User: The target is a glyoxalase/fosfomycin resistance/dioxygenase domain-containing protein from Campylobacterales.

Target sequence: MKAITLNLAVKDIKETIKYYKENFDFEVQMLVDESKTIFDTQIKEELNYVWAMIHKDNVSLMLQSIESLKEDVGEFFQNLGASLTMYIEVENVDELYLKIKDKVTIYKEIETTWYGQKEFYIKDINGYILGFTSKNS

Starting minibinder: SQERVFRMGAPFGAKKIRRLRDKADADGTEESRRAEAEARRAFMENARKFGLTDDEARELLRELLQ

Computed backbone of the complex, before any changes:
């Protein structure tokens, strides 16, 4: 076993990319358009996309349109979101919280856990729960 | 790397090529064969864009079309 990469079903690839870039500084590594013949690293607003890979530092996520994912893997879900949370270590969780708290839907406000980690949770525009933490906060 | 990322998205292109090949095999038209050839050329162009050699791209496509 060499790696794991989440593949998130999303309502709109372009909107999700813009959301993750604006709030978390993710950048596009690759896009595949709906014809599956145009592979690119930048959004073209006249195109629709079926898949993307985005990254920030060593963290990567795949995004796939709902219809394309159902075609590939079958209809295994009724609603977006998951019965899991993503838990993401960042350099400075306080700094991130201050930057984005007024721009995103906060799911759980920033707090220090009993074991000394600072963390907060957000719900993204597709309903996925992202938790952020840092060891030294 | 760009090459590793391409390998993760390449199955979408290969699926397109397989569907066009199957359609062309079934209907035998020159238009269908041209569409297949265009999709194969696009795959090779995309692979080069992301840093694969032509040999690497051909081998990858062969594996994906099995």
């Amino acid at each position: 076993m060499k790696a794991i990469t989440l593949n998130l079903a999303v309502k709109d690839i372009k909107e999700t990319i813009k959301y993750y870039k604006e709030n978390f500084d993710f950048e596009v590594q690759m896009l595949v358009d709906e014809s599956k013949t145009i592979f690119d690293t930048q959004i073209k607003e006249e195109l629709n996309y079926v898949w993307a890979m985005i990254h920030k530092d060593n963290v990567s996520l795949m995004l796939q349109s709902i219809e394309s994912l159902k075609e590939d893997v079958g209809e295994f879900f009724q609603n977006l979101g998951a019965s899991l949370t993503m838990y993401i270590e960042v350099e400075n969780v306080d700094e991130l919280y201050l930057k984005i708290k007024d721009k995103v839907t906060i799911y759980k406000e920033i707090e220090t856990t009993w074991y000394g980690q600072k963390e907060f949770y957000i719900k993204d525009i597709n309903g996925y729960i992202l938790g952020f933490t840092s060891k030294n906060s | 790397s760009q090459e590793r990322v391409f390998r993760m998205g390449a199955p979408f292109g290969a699926k397109k090529i397989r569907r066009l090949r199957d359609k062309a095999d079934a209907d035998g038209t020159e238009e269908s064969r041209r569409a297949e050839a265009e999709a194969r050329r696009a795959f090779m162009e995309n692979a080069r864009k992301f840093g694969l050699t032509d040999d690497e791209a051909r081998e990858l496509l062969r594996e994906l079309l099995q």

All structures and changes in binding here are predictions, not measurements.

What does F12Y+F50L do to the binder?

Model: It is predicted to bind far worse, so the start remains the running best. Originally, Phe12 nestles among target Val32, Lys36, Val50, Trp51 and Gln64, while Phe50 covers target Met30, Phe39, Asp40 and Thr41. The edited binder cannot be placed reliably, so contacts cannot explain the loss.

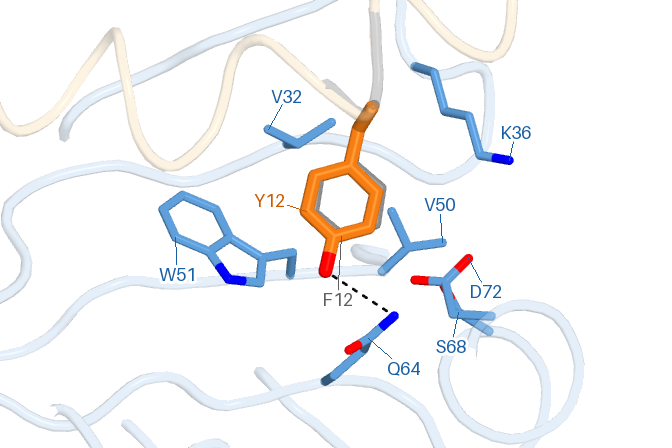
F12Y near target Val32, Val50 and Trp51, with the old side chain gray, the new one orange and target residues blue. Here and below, any dashes link polar atoms that lie close in one sampled model; the text follows the consensus of the predictions, so the two can differ.

User: What about Q2M+P11K?

Model: This design is predicted to bind better and becomes the running best. Neither original residue has a lasting partner. Now Met2 grazes target Gln29, Met30 and Thr41, and Lys11 forms a salt bridge with target Asp72. Replacing proline may also steady the first helix, though neither edit is tested alone.

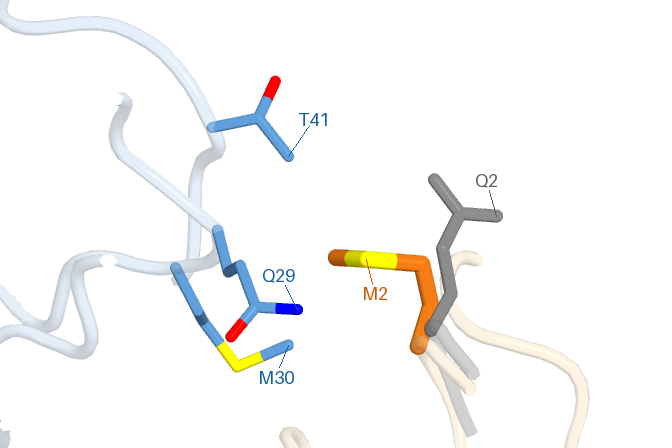
Q2M beside target Gln29, Met30 and Thr41.

User: And G13Q+A42H+F50R on that design?

Model: Predicted binding is far worse, and the edits are dropped. Gln13 reaches target Phe39, but His42 loses alanine's faint touch on target Thr37. Arg50 hydrogen-bonds to the target's Phe39 backbone while giving up Asp40 and Thr41. Its charge may suit the greasy surface of target Met30 and Phe39 poorly.

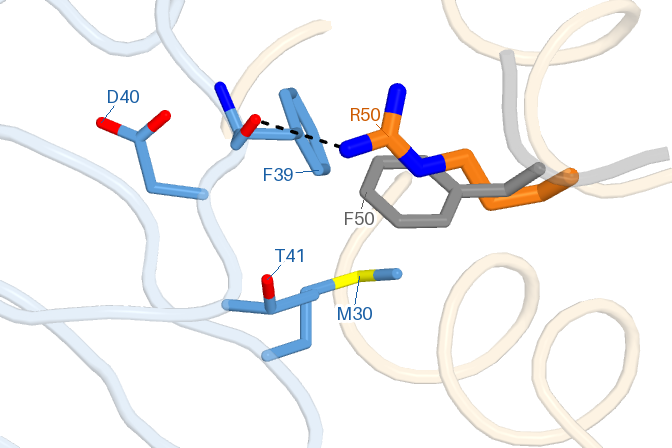
F50R with target Met30, Phe39, Asp40 and Thr41.

User: How does V5L+K16F+F50Y fare?

Model: It is expected to bind far worse. Leu5 keeps valine's partners, and Phe16 adds target Thr37 to Lys36. Tyr50, however, retains only target Met30, suggesting that the added hydroxyl displaces the ring. The binder's Lys11 salt bridge also disappears.

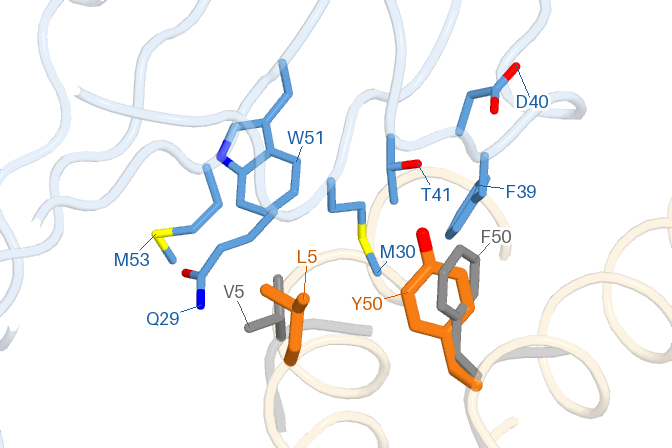
F50Y and V5L near target Gln29, Met30, Phe39 and Met53.

User: What happens with V5R+A42I?

Model: The prediction is far worse binding. Ile42 leans more fully on target Thr37, but Arg5 keeps only target Gln29, losing Met30 and Met53, and binder Lys11 loses its bridge. Those methionines probably prefer a nonpolar neighbour.

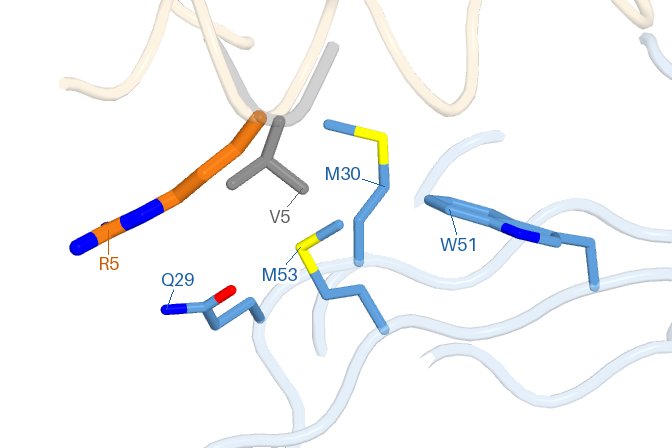
V5R beside target Gln29, Met30 and Met53.

User: And K16A+N46E+K49A?

Model: This trial is predicted to bind far worse. Ala16 still meets target Lys36, while position 46 moves its hydrogen bond from the target's Thr37 backbone to that of Phe39. Ala49 cannot supply lysine's hydrogen bond to target Phe39 or salt bridge to Asp40, plausibly loosening the hold on that loop.

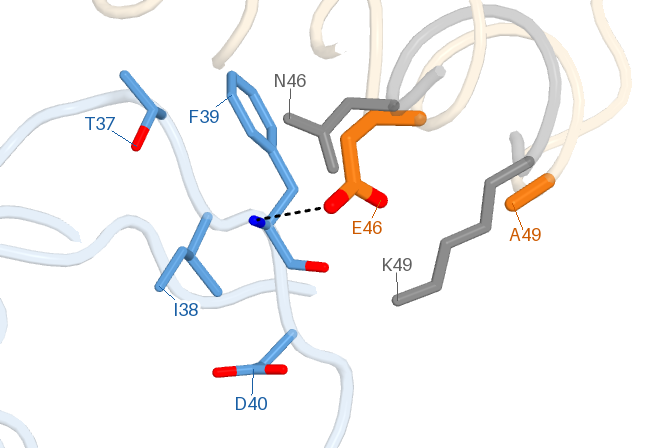
N46E and K49A alongside target Thr37, Phe39 and Asp40.

User: What does F12M+K16Q give?

Model: Far worse predicted binding. Gln16 stays against target Lys36, and Met12 keeps phenylalanine's partners except target Gln64. A flexible chain may fill this site less well than a flat ring. The binder's Lys11 bridge goes too.

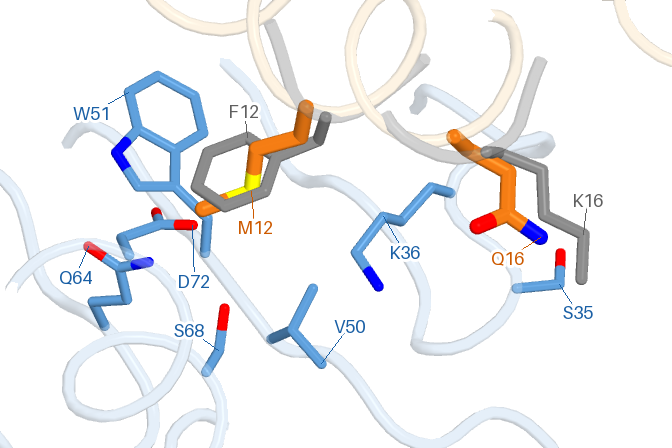
F12M and K16Q near target Lys36, Trp51 and Gln64.

User: How about M2I+F50Y?

Model: The pair is predicted to bind far worse. Ile2 loses methionine's light contacts, and binder Lys11 its bridge. Tyr50 gains a hydrogen bond to the target's Gln29 backbone but again leaves Phe39, Asp40 and Thr41, apparently a poor trade.

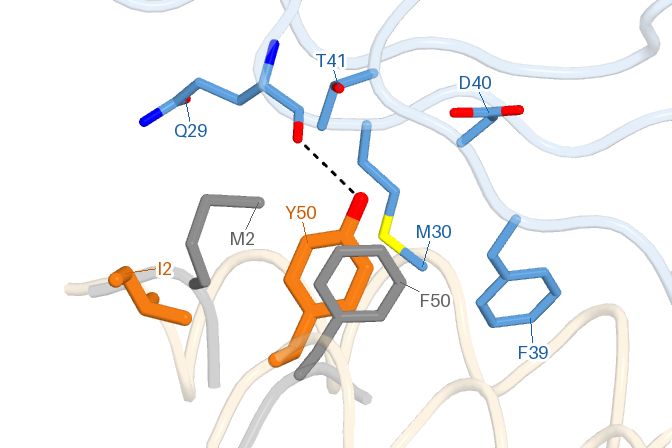
F50Y and M2I with target Gln29, Met30, Phe39 and Thr41.

User: And K15E+N46T?

Model: Binding is expected to be far worse. Lys15 pairs with target Asp72, whereas Glu15 puts a like charge beside it, despite bridging to target Lys36. The shorter Thr46 loses the hydrogen bond to target Thr37, and binder Lys49 and Phe50 lose loop contacts too. Repulsion and a looser loop could both contribute.

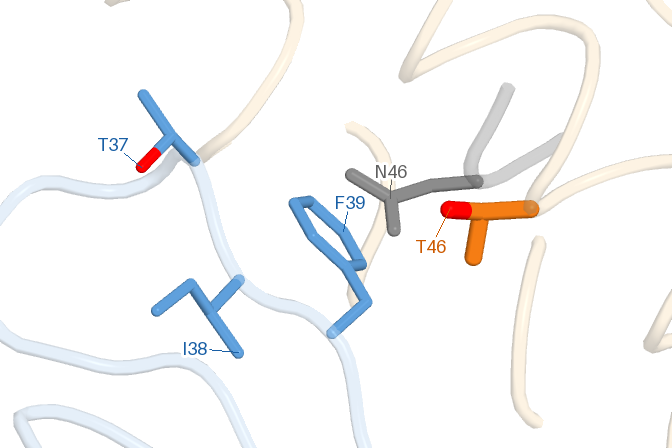
N46T beside target Thr37, Ile38 and Phe39.

User: What comes of F6M+M8F?

Model: It is predicted to bind worse. Met6 preserves contact with target Met30 and Phe39, and Phe8 adds target Trp51 to Met53 and Met62. Beyond the binder's lost Lys11 bridge, the contacts offer little explanation.

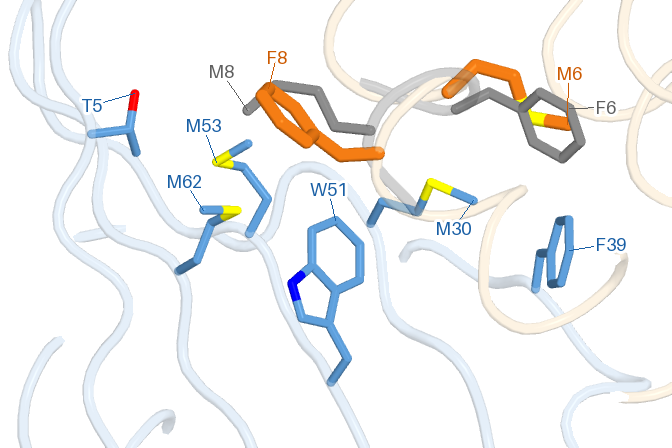
M8F and F6M among target Met30, Phe39, Trp51, Met53 and Met62.

User: What about G9L+A10S+A26D?

Model: Predicted binding is far worse, with no dependable structure of the complex. In the running best, Gly9 lies just against target Val32, Phe39 and Trp51, Ala10 skims target Phe39, and Ala26 has no stable partner. Leucine might overcrowd glycine's space.

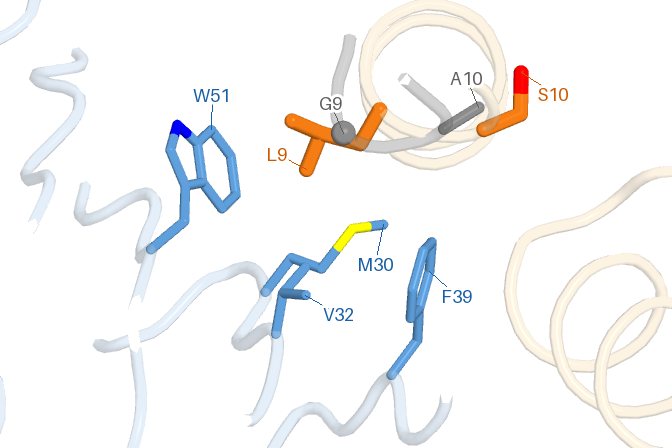
G9L and A10S near target Val32, Phe39 and Trp51.

User: And F6L+K11E+K16R?

Model: This combination is predicted to bind far worse. Arg16 adds target Thr37, but Leu6 loses target Phe39, keeping only Met30. Reversing the charge at position 11 removes the salt bridge to target Asp72. Either loss could matter.

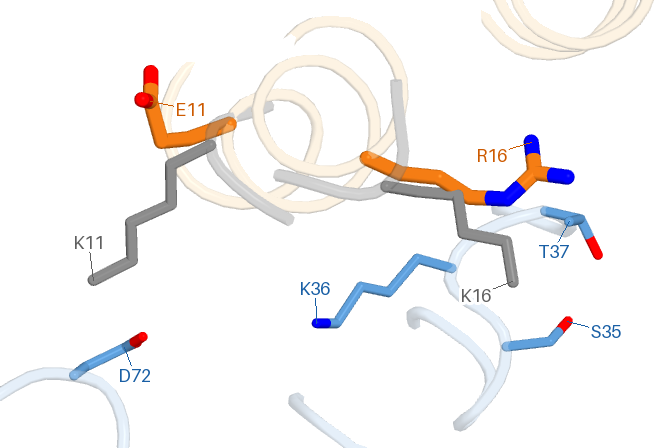
K16R and K11E with target Lys36, Thr37 and Asp72.

User: How does F12L+K49L do?

Model: It binds far worse in the prediction. The smaller Leu12 holds target Lys36 and Trp51 but releases Val32, Val50 and Gln64. Nonpolar Leu49 forfeits lysine's bonds to target Phe39 and Asp40, and the binder's Lys11 bridge breaks.

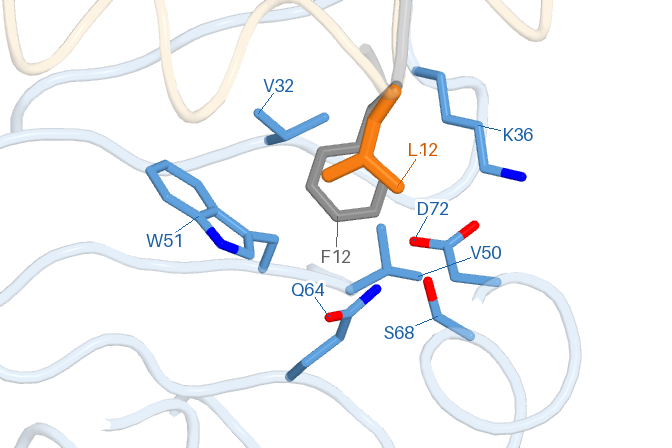
F12L among target Val32, Lys36, Val50, Trp51 and Gln64.

User: What about V5I+G9A+D22R?

Model: It is predicted to bind better, and these edits join the running best. Ile5 keeps valine's partners and adds target Trp51. Ala9 rests against target Phe39 and Trp51, which glycine only brushes. Position 22 has no lasting contact either way. Small nonpolar additions may fill gaps, and alanine favors helices, but the contributions cannot be separated.

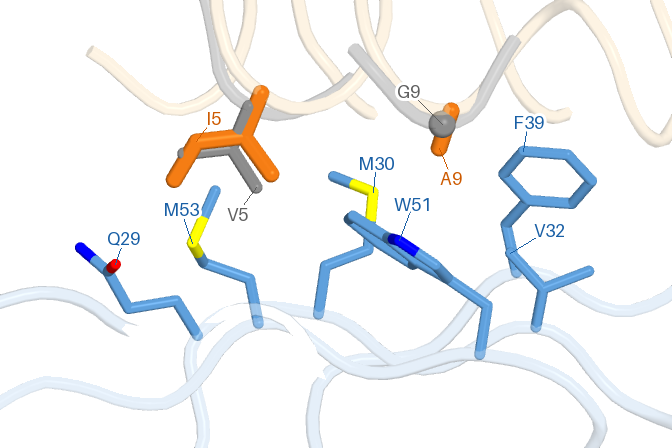
V5I and G9A near target Met30, Phe39, Trp51 and Met53.

User: From there, what does F6V+A10Y+G13W do?

Model: The result is predicted to bind far worse, and its placement is uncertain. Beforehand, Phe6 lies against target Met30 and Phe39, while binder Ala10 and Gly13 just graze that same Phe39. Valine may leave a gap, and the large rings may not fit.

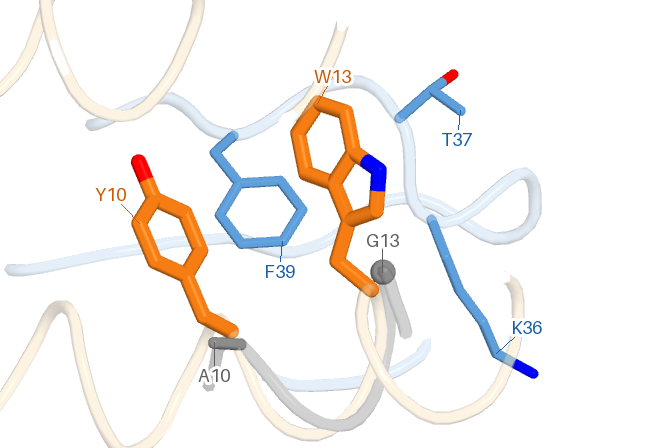
G13W and A10Y beside target Lys36, Thr37 and Phe39.

User: And R4F+G13W+K49R?

Model: Far worse binding is predicted, again without a trustworthy arrangement. In the running best, Arg4 has no stable partner and Lys49 holds target Phe39 and Asp40. Sharing G13W with the previous trial makes crowding at position 13 a suspect, though unproven.

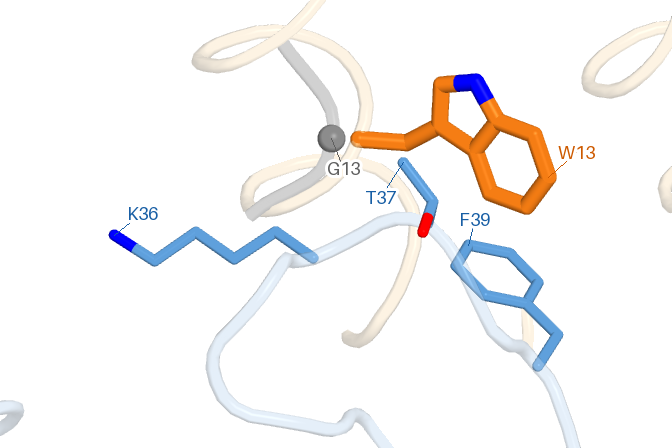
G13W with target Lys36, Thr37 and Phe39.

User: What happens with F6Y+F12L+K16Y?

Model: It is expected to bind worse. Tyr6 keeps phenylalanine's partners, and Tyr16 settles against target Lys36 and Thr37, which lysine only skims. Leu12 retains just target Val32 and Trp51, again suggesting an underfilled site.

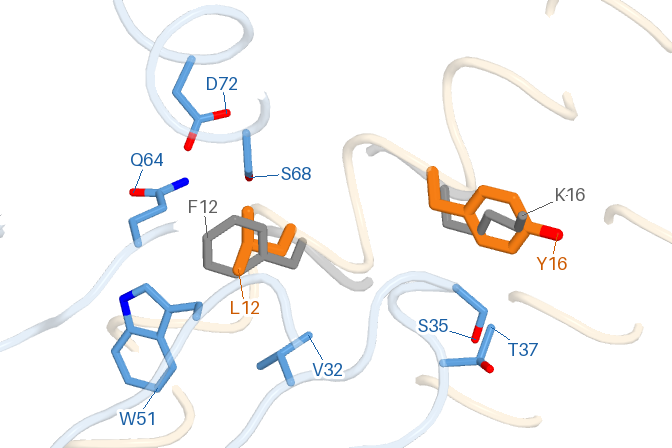
F12L and K16Y near target Val32, Thr37, Trp51 and Gln64.

User: How about F6M+K16R?

Model: This pair is predicted to bind far worse. Arg16 gains a hydrogen bond to the target's Ser35 backbone, but Met6 loses target Met30. Binder Met8 trades target Met53 for Trp51, and binder Lys11 loses its bridge. These losses may outweigh the new bond.

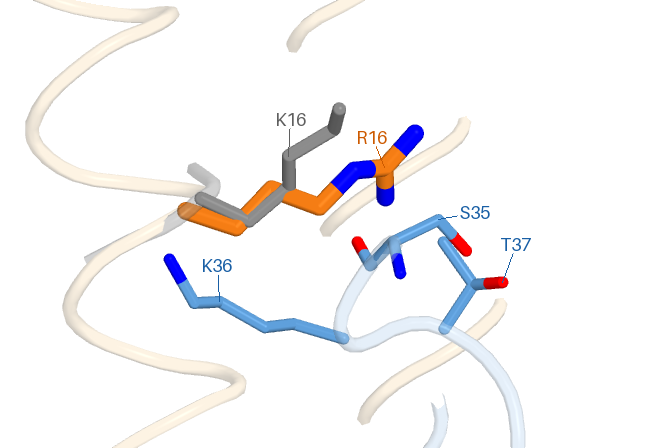
K16R alongside target Ser35, Lys36 and Thr37.

User: And R4M+A10F?

Model: Predicted binding is far worse. Met4 picks up faint contact with target Thr5 and Met53. Phe10 presses on target Phe39 more than alanine does, but binder Phe6 loses that partner and binder Ala9 shifts from target Trp51 to Met30. The new ring may displace its neighbours.

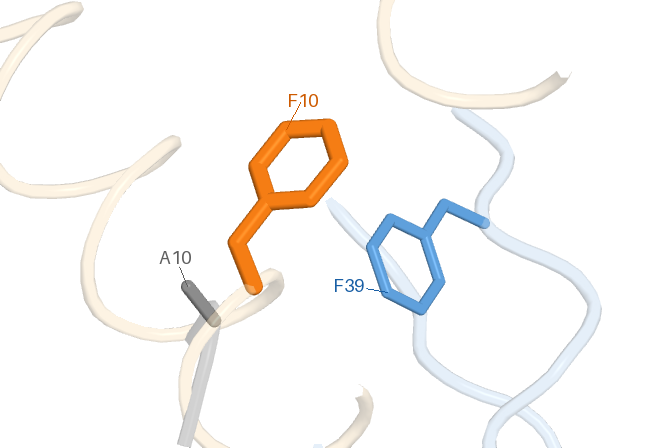
A10F beside target Phe39.

User: Which design is best overall, and what does this target want?

Model: The best carries Q2M+V5I+G9A+P11K+D22R and is predicted to bind far better than the start, with a confidently modelled interface.

Its sequence: SMERIFRMAAKFGAKKIRRLRRKADADGTEESRRAEAEARRAFMENARKFGLTDDEARELLRELLQ

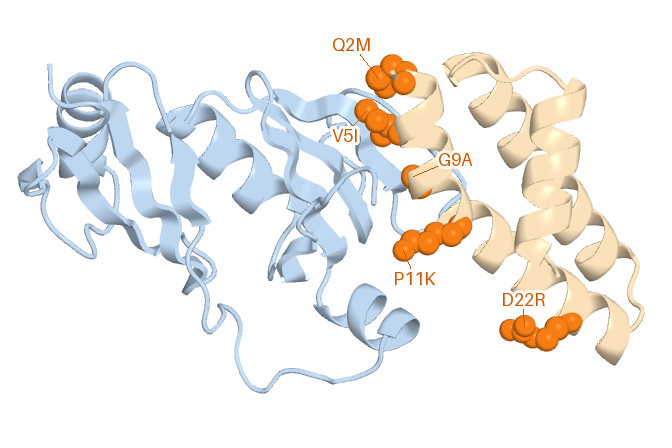
The whole final complex, with the target pale blue, the binder pale orange and side chains that differ from the start as orange spheres.

The predictions favor a nonpolar face on the binder's first helix. Ile5, Phe6, Met8 and a small Ala9 cover the target's methionines, Phe39 and Trp51, while binder Phe12 fills the site around target Val32, Val50 and Gln64. Positive side chains at binder positions 11 and 15 complement target Asp72. On the second helix, Asn46 and Lys49 supply polar bonds to the target loop from Thr37 to Thr41, and binder Phe50 lays a plain aromatic ring against it.

Because the edits come in groups, rules for single positions remain inferences. The predictions argue against replacing binder Phe6, Phe12 or Phe50, removing the polar anchors at 46 and 49, putting charge at 5 or acids at 11 and 15, and placing bulky side chains at 9, 10 or 13.